The target is a phosphoribosyltransferase domain-containing protein from Pseudomonadaceae, possibly a single domain of it. The site consists mostly of helices, with a strand and some loops.

Target sequence: MKPAWSPAVLYKNRSQAGQVLAARLRPYIHHNPIILAVPRGGVPVGYQVARELEAPLDVLMVSKIGAPGNKDMALGAVTDGAARRWVANQAMLEYLNPPAGWFEAERDRQIDSIERRRRLYRGHTDPMVITGRTVIVVDDGVATGSTARVALFALAEAAPARLVWAAPVGPAGVAEGLRTLADDVVCLATPDVVKHIETYYQDFCPVSDQDVLSLLARCRSDSRV

Starting binder, a 90-residue minibinder: MEEIKKKVFQVLRNFEKLMAASDEEFEEMKKEFMKEAKDVLKEAERAYREKKRAGTLTEEELRSIRLFFFVLWTVKGRANAEQRERRARQ

Here is the predicted structure of the unmutated complex.
Amino acid sequence: MKPAWSPAVLYKNRSQAGQVLAARLRPYIHHNPIILAVPRGGVPVGYQVARELEAPLDVLMVSKIGAPGNKDMALGAVTDGAARRWVANQAMLEYLNPPAGWFEAERDRQIDSIERRRRLYRGHTDPMVITGRTVIVVDDGVATGSTARVALFALAEAAPARLVWAAPVGPAGVAEGLRTLADDVVCLATPDVVKHIETYYQDFCPVSDQDVLSLLARCRSDSRV
Amino acid sequence: MEEIKKKVFQVLRNFEKLMAASDEEFEEMKKEFMKEAKDVLKEAERAYREKKRAGTLTEEELRSIRLFFFVLWTVKGRANAEQRERRARQ
């Protein structure tokens, strides 16, 4: 297969994309925001935003409670919240009418999964409290919007003062749809179709768990007041 | 909001029919489905904006309309993904 020169490349890497995104997000500096990065690829982007806005950085801990036989249809979501760990989508529960006990069993499986990821990235530190806060959720891009929609649906239940979705690239139609679920959507590049997010990056190497841990530690160190 | 909920449920039923469609039927059925989903989404958006502007949007109504937005955008996205998957198999 021949290498192709692509005019679609917009960013050198996730760090550079994060710097560009952070500049667009500067107006939020006075809102005292919290940055929640979608693991793992969103973390290098979110790190740059958090540094620019002098804001705390944490990893987004949200998981979908899927329907029987159709994991794309969410019955609810699980979060890493202090007060409420999960939210039910009552309309979907009414429509799909899953077998008795299904929701609770799937919820509990997803809670266990979230707790394992929390221990991995945060150890024993408490979840960041988002109620009443300005929350900026950051990823390295949006393709289908499935992760973004679940995240915004779940985070809204904790009643943040403002919920913002931010990414360097995503389809215009998906970005528009996210505005029905978030208070603000900041998407730098909005081509009509995004098949593969990596197309827009010169360097899109996998982000490791160790990379995530390193960036979180650096952000905590930089934010000491 | 009950009227919009009924329409959202109809969109969900038509989504299930679309996902079950043969490859031959899928393209035309998707066109009809997307039109219906778009119309219901526009109706929900209009109701939201009207109540928000008038200051009459309750917290329960806001929660309900967000659920409708979540559902409508999810099935629209899944329909597009299914189309791509079917075309890739050809």

The binder's first helix lies against target A91, M92, E94 and Y95, and its second touches target T180. The third spans the site, setting binder F70 among target A74, R149, V150 and F153. All structures and binding effects here are computed, not measured.

## Design 1: position 66

Swapping R to Q at position 66 is expected to hurt. In the starting binder, this third-helix arginine only grazes target A156 and L181. The variant cannot be placed reliably on the target, and such faint contacts do not explain why.

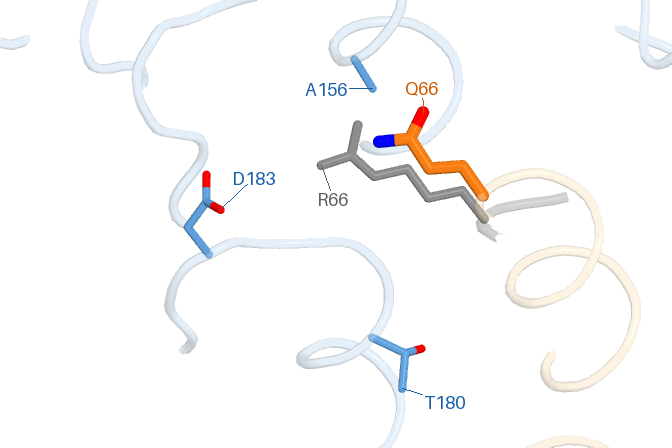
R to Q at position 66 near target A156, T180 and D183, with the old side chain gray, the new one orange and target residues blue. Dashes in these pictures mark polar contacts in a single prediction; the text follows the consensus of the predictions, so the two can differ.

## Design 2: positions 13, 69 and 73

Together, R to L at position 13, F to A at 69 and W to H at 73 are expected to hurt. Binder R13 had rested on target Y95, F69 on target T180, and W73 on target G177 with a hydrogen bond to T180. The new binding mode is uncertain, and no single swap can be blamed.

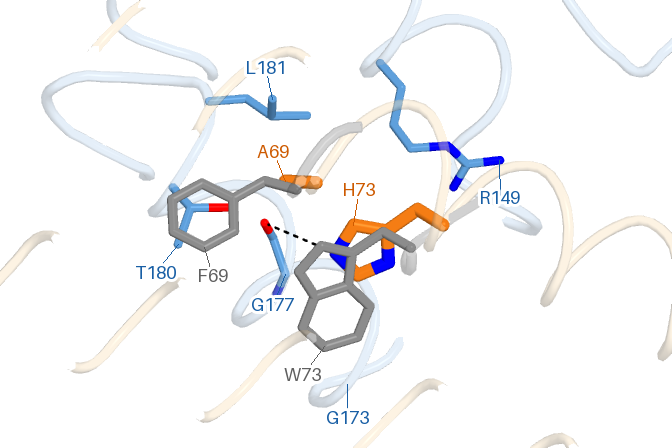
W to H at position 73 and F to A at 69, near target G177, T180 and L181.

## Design 3: positions 13, 74 and 78

This design combines R to N at position 13, T to I at 74 and R to E at 78, and is expected to hurt binding. Binder R78 had formed a salt bridge with target D72, which glutamate might repel. With three swaps and no dependable model of the complex, that remains a guess.

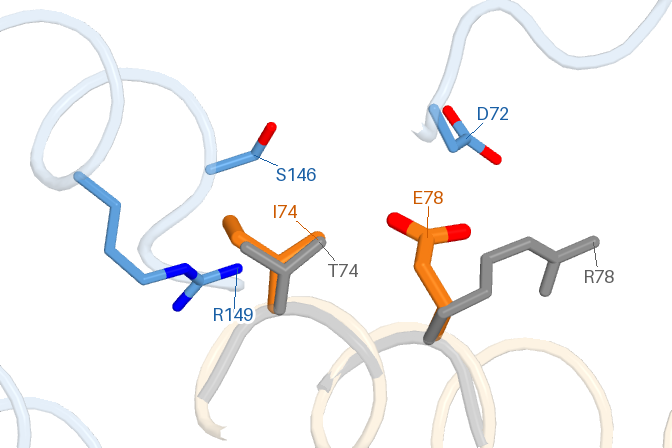
R to E at position 78 and T to I at 74, overlaid on the earlier design's pose beside target D72, S146 and R149.

## Design 4: positions 5, 66 and 70

K to D at position 5, R to Y at 66 and F to L at 70 are jointly expected to hurt. Aspartate cannot replace binder K5's salt bridge to target E94, and leucine offers less surface to target F153. Either might matter, but the variant's placement is unclear. The starting binder remains the best design so far.

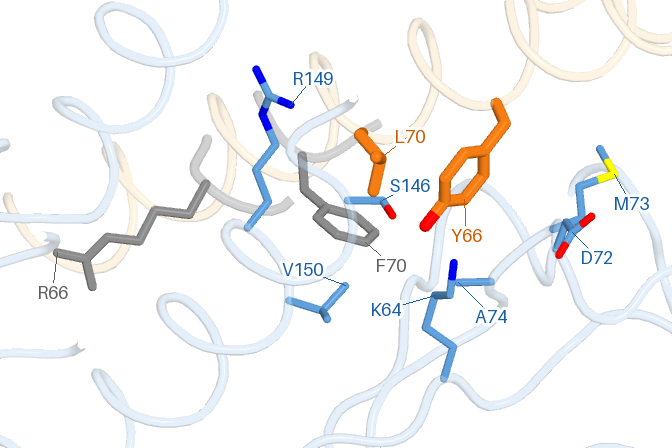
F to L at position 70 and R to Y at 66, with target A74, R149 and V150.

## Design 5: positions 45, 73 and 81

E to K at position 45, W to E at 73 and A to E at 81 are expected to help greatly, and all three carry forward. In the second helix, binder K45 adds a hydrogen bond to target T180. Binder E73 keeps tryptophan's contact with target G177 and hydrogen bond to T180, and also packs against T180. Binder E81 reaches target T144, where alanine had no steady contact.

Closer polar contact around target T180 may outweigh the loss of a backbone hydrogen bond between binder L12 and target Y95, though this design alone cannot divide the credit.

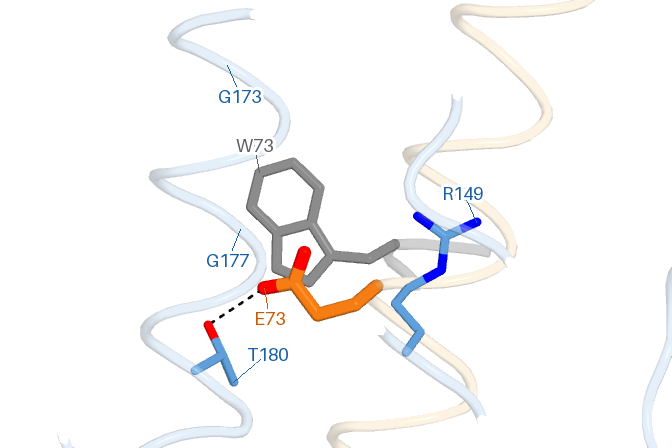
W to E at position 73, beside target R149, G177 and T180.

## Design 6: position 73

Against the new best design so far, E to L at position 73 is expected to hurt. Leucine touches target G177 and L181, but its side chain cannot hydrogen bond to T180, and binder K45 loses its bond there too. Nonpolar packing seems a poor substitute here.

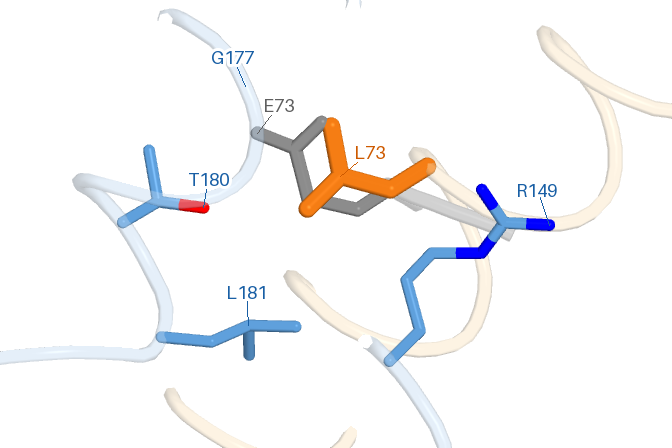
E to L at position 73, beside target G177, T180 and L181.

## Design 7: position 67

Swapping L to S at position 67 is expected to help, and this becomes the best design so far. The third-helix leucine lay against target N89, Q90 and F153. Serine instead hydrogen bonds to N89 and the backbone of Q90 and A91, suggesting that this spot suits a small polar group. Binder K5, F70 and T74 also gain packing against target E94, N89 and M73, respectively.

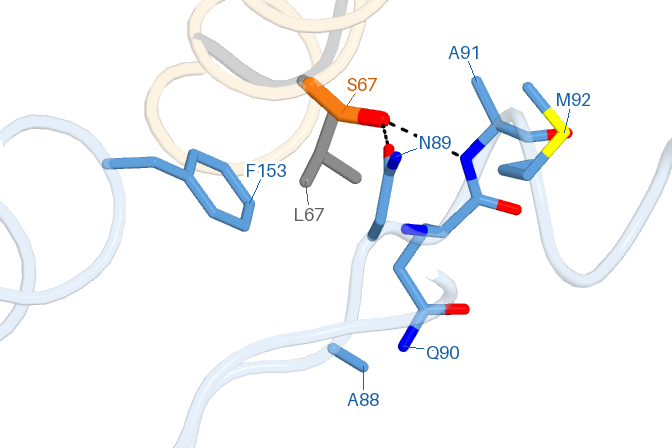
L to S at position 67, with target N89, Q90, A91 and F153.

## Design 8: positions 63, 69 and 74

The combination of R to L at position 63, F to Y at 69 and T to S at 74 is expected to hurt. Binder L63 gives up the salt bridge to target E157, and S74 loses threonine's packing against target M73, while Y69 still meets target T180. Binder S67 also loses its bond to the target Q90 backbone. Any of these losses could contribute.

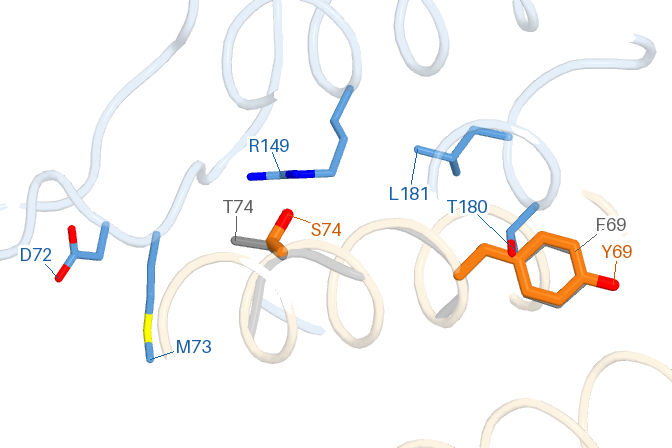
F to Y at position 69 and T to S at 74, with target M73, R149 and T180.

## Design 9: position 67

S to D at position 67 is expected to make little difference, so serine stays. Aspartate still hydrogen bonds with target N89 and the Q90 backbone, though not with A91. This fits a preference for short polar side chains over leucine.

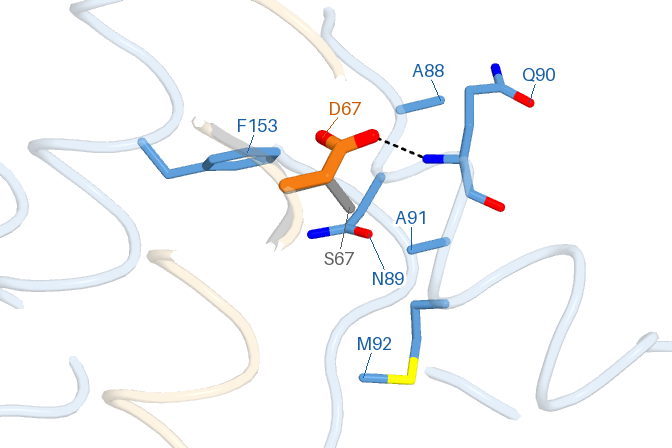
S to D at position 67, with target N89, Q90 and A91.

## Design 10: position 41

Changing L to Y at position 41 is expected to hurt. The second-helix leucine only brushed target T180, whereas tyrosine presses against it. Binder K45 and F69 both lose hold of that threonine, so the larger ring may crowd its neighbours.

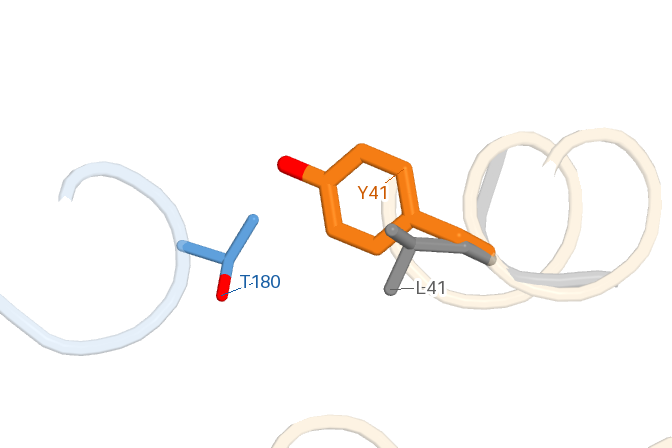
L to Y at position 41, next to target T180.

## Design 11: position 70

With F to M at position 70, predicted binding is about the same, and phenylalanine is kept. Methionine retains contact with target R149, V150 and F153 while losing A74 and N89. A flexible hydrophobic side chain apparently covers enough of this patch.

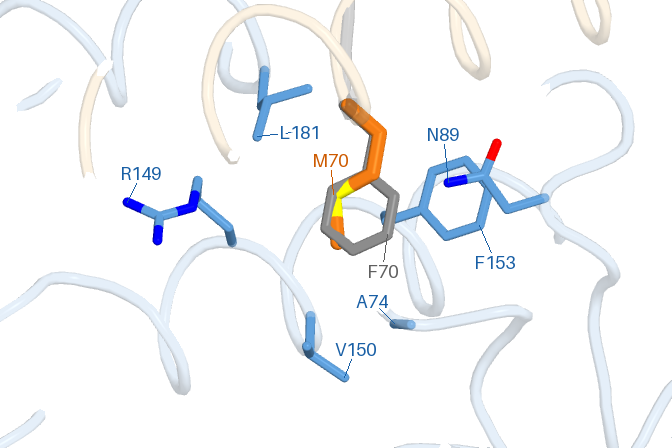
F to M at position 70, among target A74, N89, R149, V150 and F153.

## Design 12: position 73

E to W at position 73, which restores the starting residue, is expected to hurt greatly. Tryptophan still touches target G177 and hydrogen bonds to T180, but lacks glutamate's packing against T180. Binder K45 also leaves that threonine, and binder R66 loses a hydrogen bond to the target A156 backbone.

This single swap points to binder E73 as a major part of the gain in design 5. A hydrogen bond alone seems insufficient, perhaps because the bulky ring disturbs the surrounding fit.

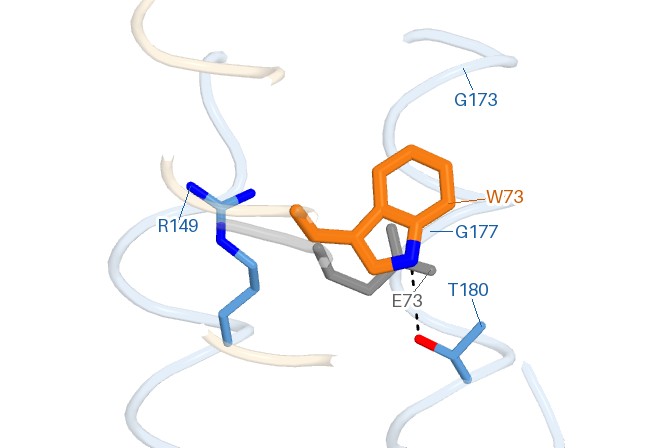
E to W at position 73, beside target R149, G177 and T180.

## Design 13: position 84

R to E at position 84 is expected to be neutral and is not kept. Arginine, late in the third helix, leans on target V193, which glutamate scarcely reaches. That contact appears dispensable.

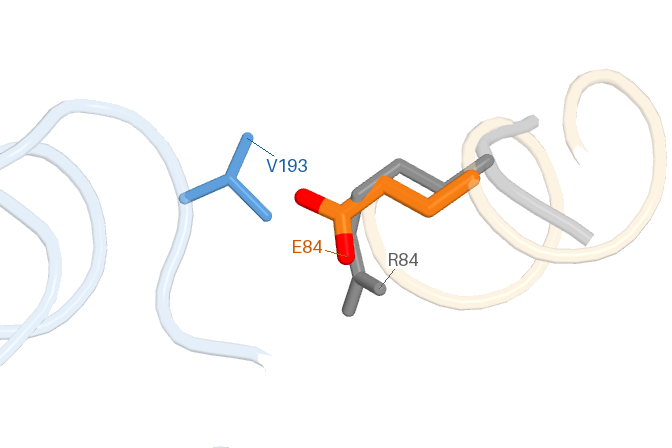
R to E at position 84, near target V193.

## Design 14: position 69

Swapping F to R at position 69 leaves predicted binding much as it was, so phenylalanine stays. Both side chains rest on target T180. Binder K45 loses its contacts there, while binder F15 gains target M73 and binder E73 gains target L181. Either these gains compensate, or binder K45 matters little on its own.

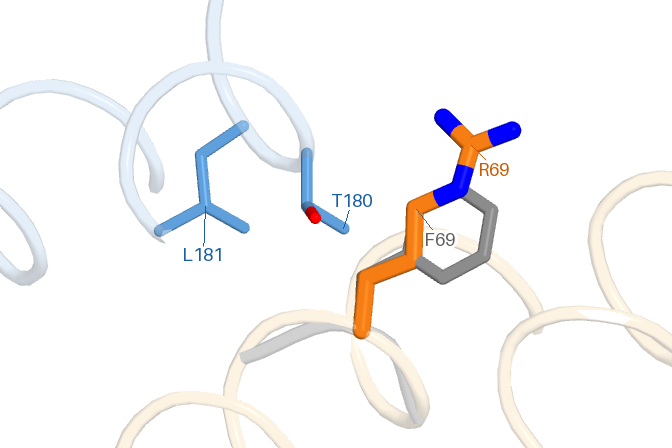
F to R at position 69, beside target T180 and L181.

## Design 15: position 78

R to K at position 78 is expected to neither help nor hurt, and arginine remains. Lysine still lies against target D72 but forms no salt bridge, suggesting that the bridge itself is not essential.

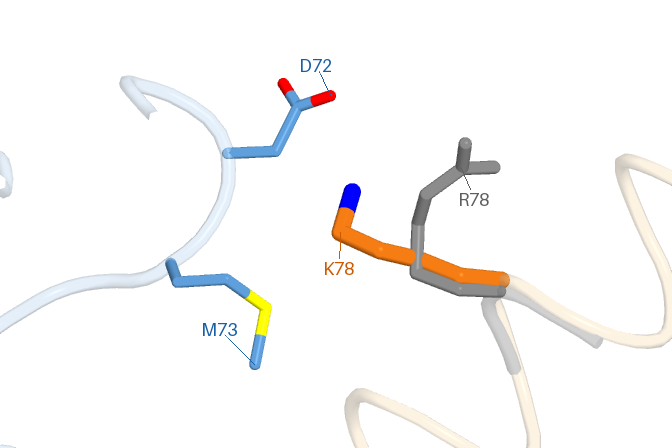
R to K at position 78, with target D72 and M73.

## Design 16: positions 69, 70 and 74

F to H at position 69, F to Y at 70 and T to D at 74 are expected to have little net effect, and none carries forward. Binder H69 stays on target T180, and Y70 adds target L181 to phenylalanine's contacts. Binder D74 trades packing against target M73 for a salt bridge to R149.

Meanwhile, binder R78 exchanges its salt bridge to target D72 for a hydrogen bond to that residue's backbone, and sits near the like charge of target K64. The gains and losses may cancel.

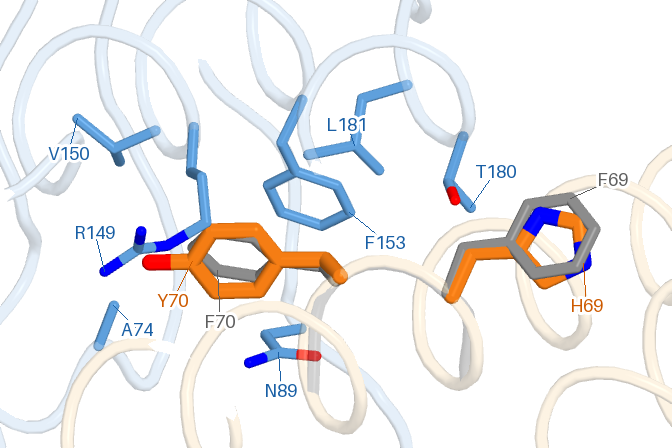
F to Y at position 70 and F to H at 69, with target R149, F153, T180 and L181.

## Design 17: positions 10, 71 and 73

Combining Q to E at position 10, V to I at 71 and E to Y at 73 is expected to hurt. Position 10 has no steady target contact either way, and binder I71 extends from target M92 to N89 and A91. Binder Y73 keeps the packing but loses the hydrogen bond to target T180. Binder K45 and R66 lose the same contacts as in design 12, making position 73 the likeliest cause, though it is not isolated.

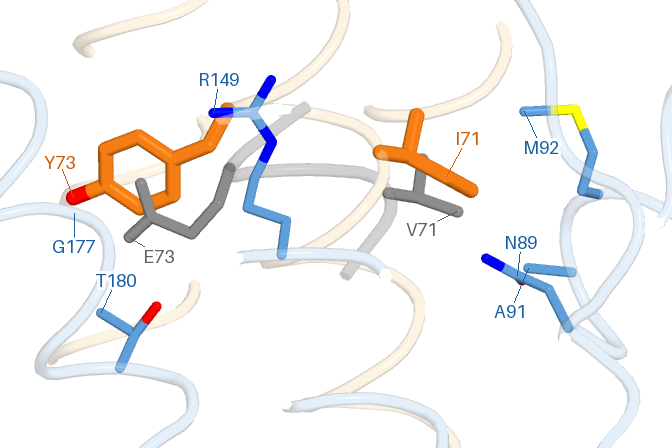
E to Y at position 73 and V to I at 71, with target N89, M92, G177 and T180.

## Design 18: position 12

For L to V at position 12, no real change is expected, and leucine stays. The smaller valine still touches target M92 and Y95 from the first helix. Binder R13 loses its backbone hydrogen bond with target Y95 at no apparent cost.

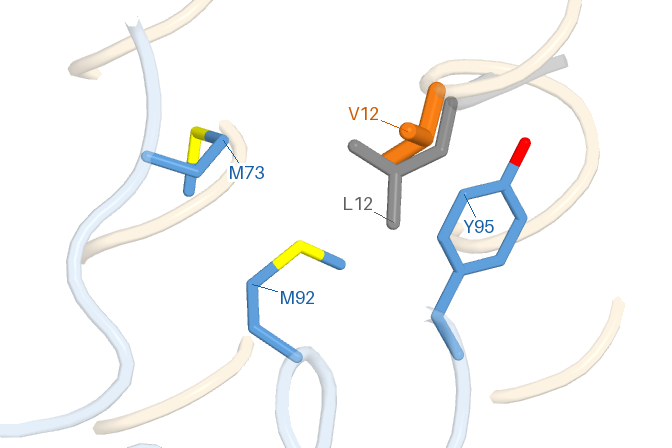
L to V at position 12, near target M73, M92 and Y95.

## The overall best and what the predictions favor

Design 7 ranks best, with predicted binding far better than the start. It carries E to K at position 45, L to S at 67, W to E at 73 and A to E at 81.

Final sequence: MEEIKKKVFQVLRNFEKLMAASDEEFEEMKKEFMKEAKDVLKEAKRAYREKKRAGTLTEEELRSIRSFFFVLETVKGRANEEQRERRARQ

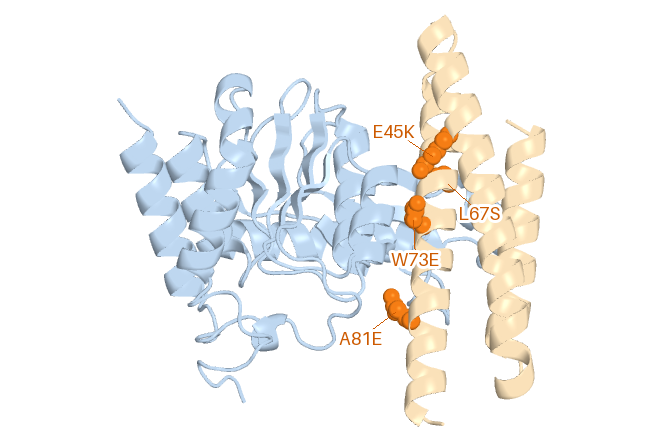
The whole final complex, with the target pale blue, the binder pale orange and side chains that differ from the start as orange spheres.

The predictions favor a third helix with polar residues on either side of a hydrophobic centre. Binder position 73 does best with glutamate against target G177 and T180, and position 67 with serine or aspartate hydrogen bonding around target N89 and Q90. Between them, position 70 takes phenylalanine or methionine against target R149, V150 and F153. The first helix adds packing around target M92 and Y95, and binder positions 12, 69, 78 and 84 tolerate the single swaps tried.

The predictions disfavor tryptophan or leucine at binder position 73, and probably tyrosine too, along with leucine at 67, tyrosine at 41 and glutamine at 66. They also lean toward keeping positive side chains opposite target D72, E94 and E157, although that evidence comes only from combined swaps.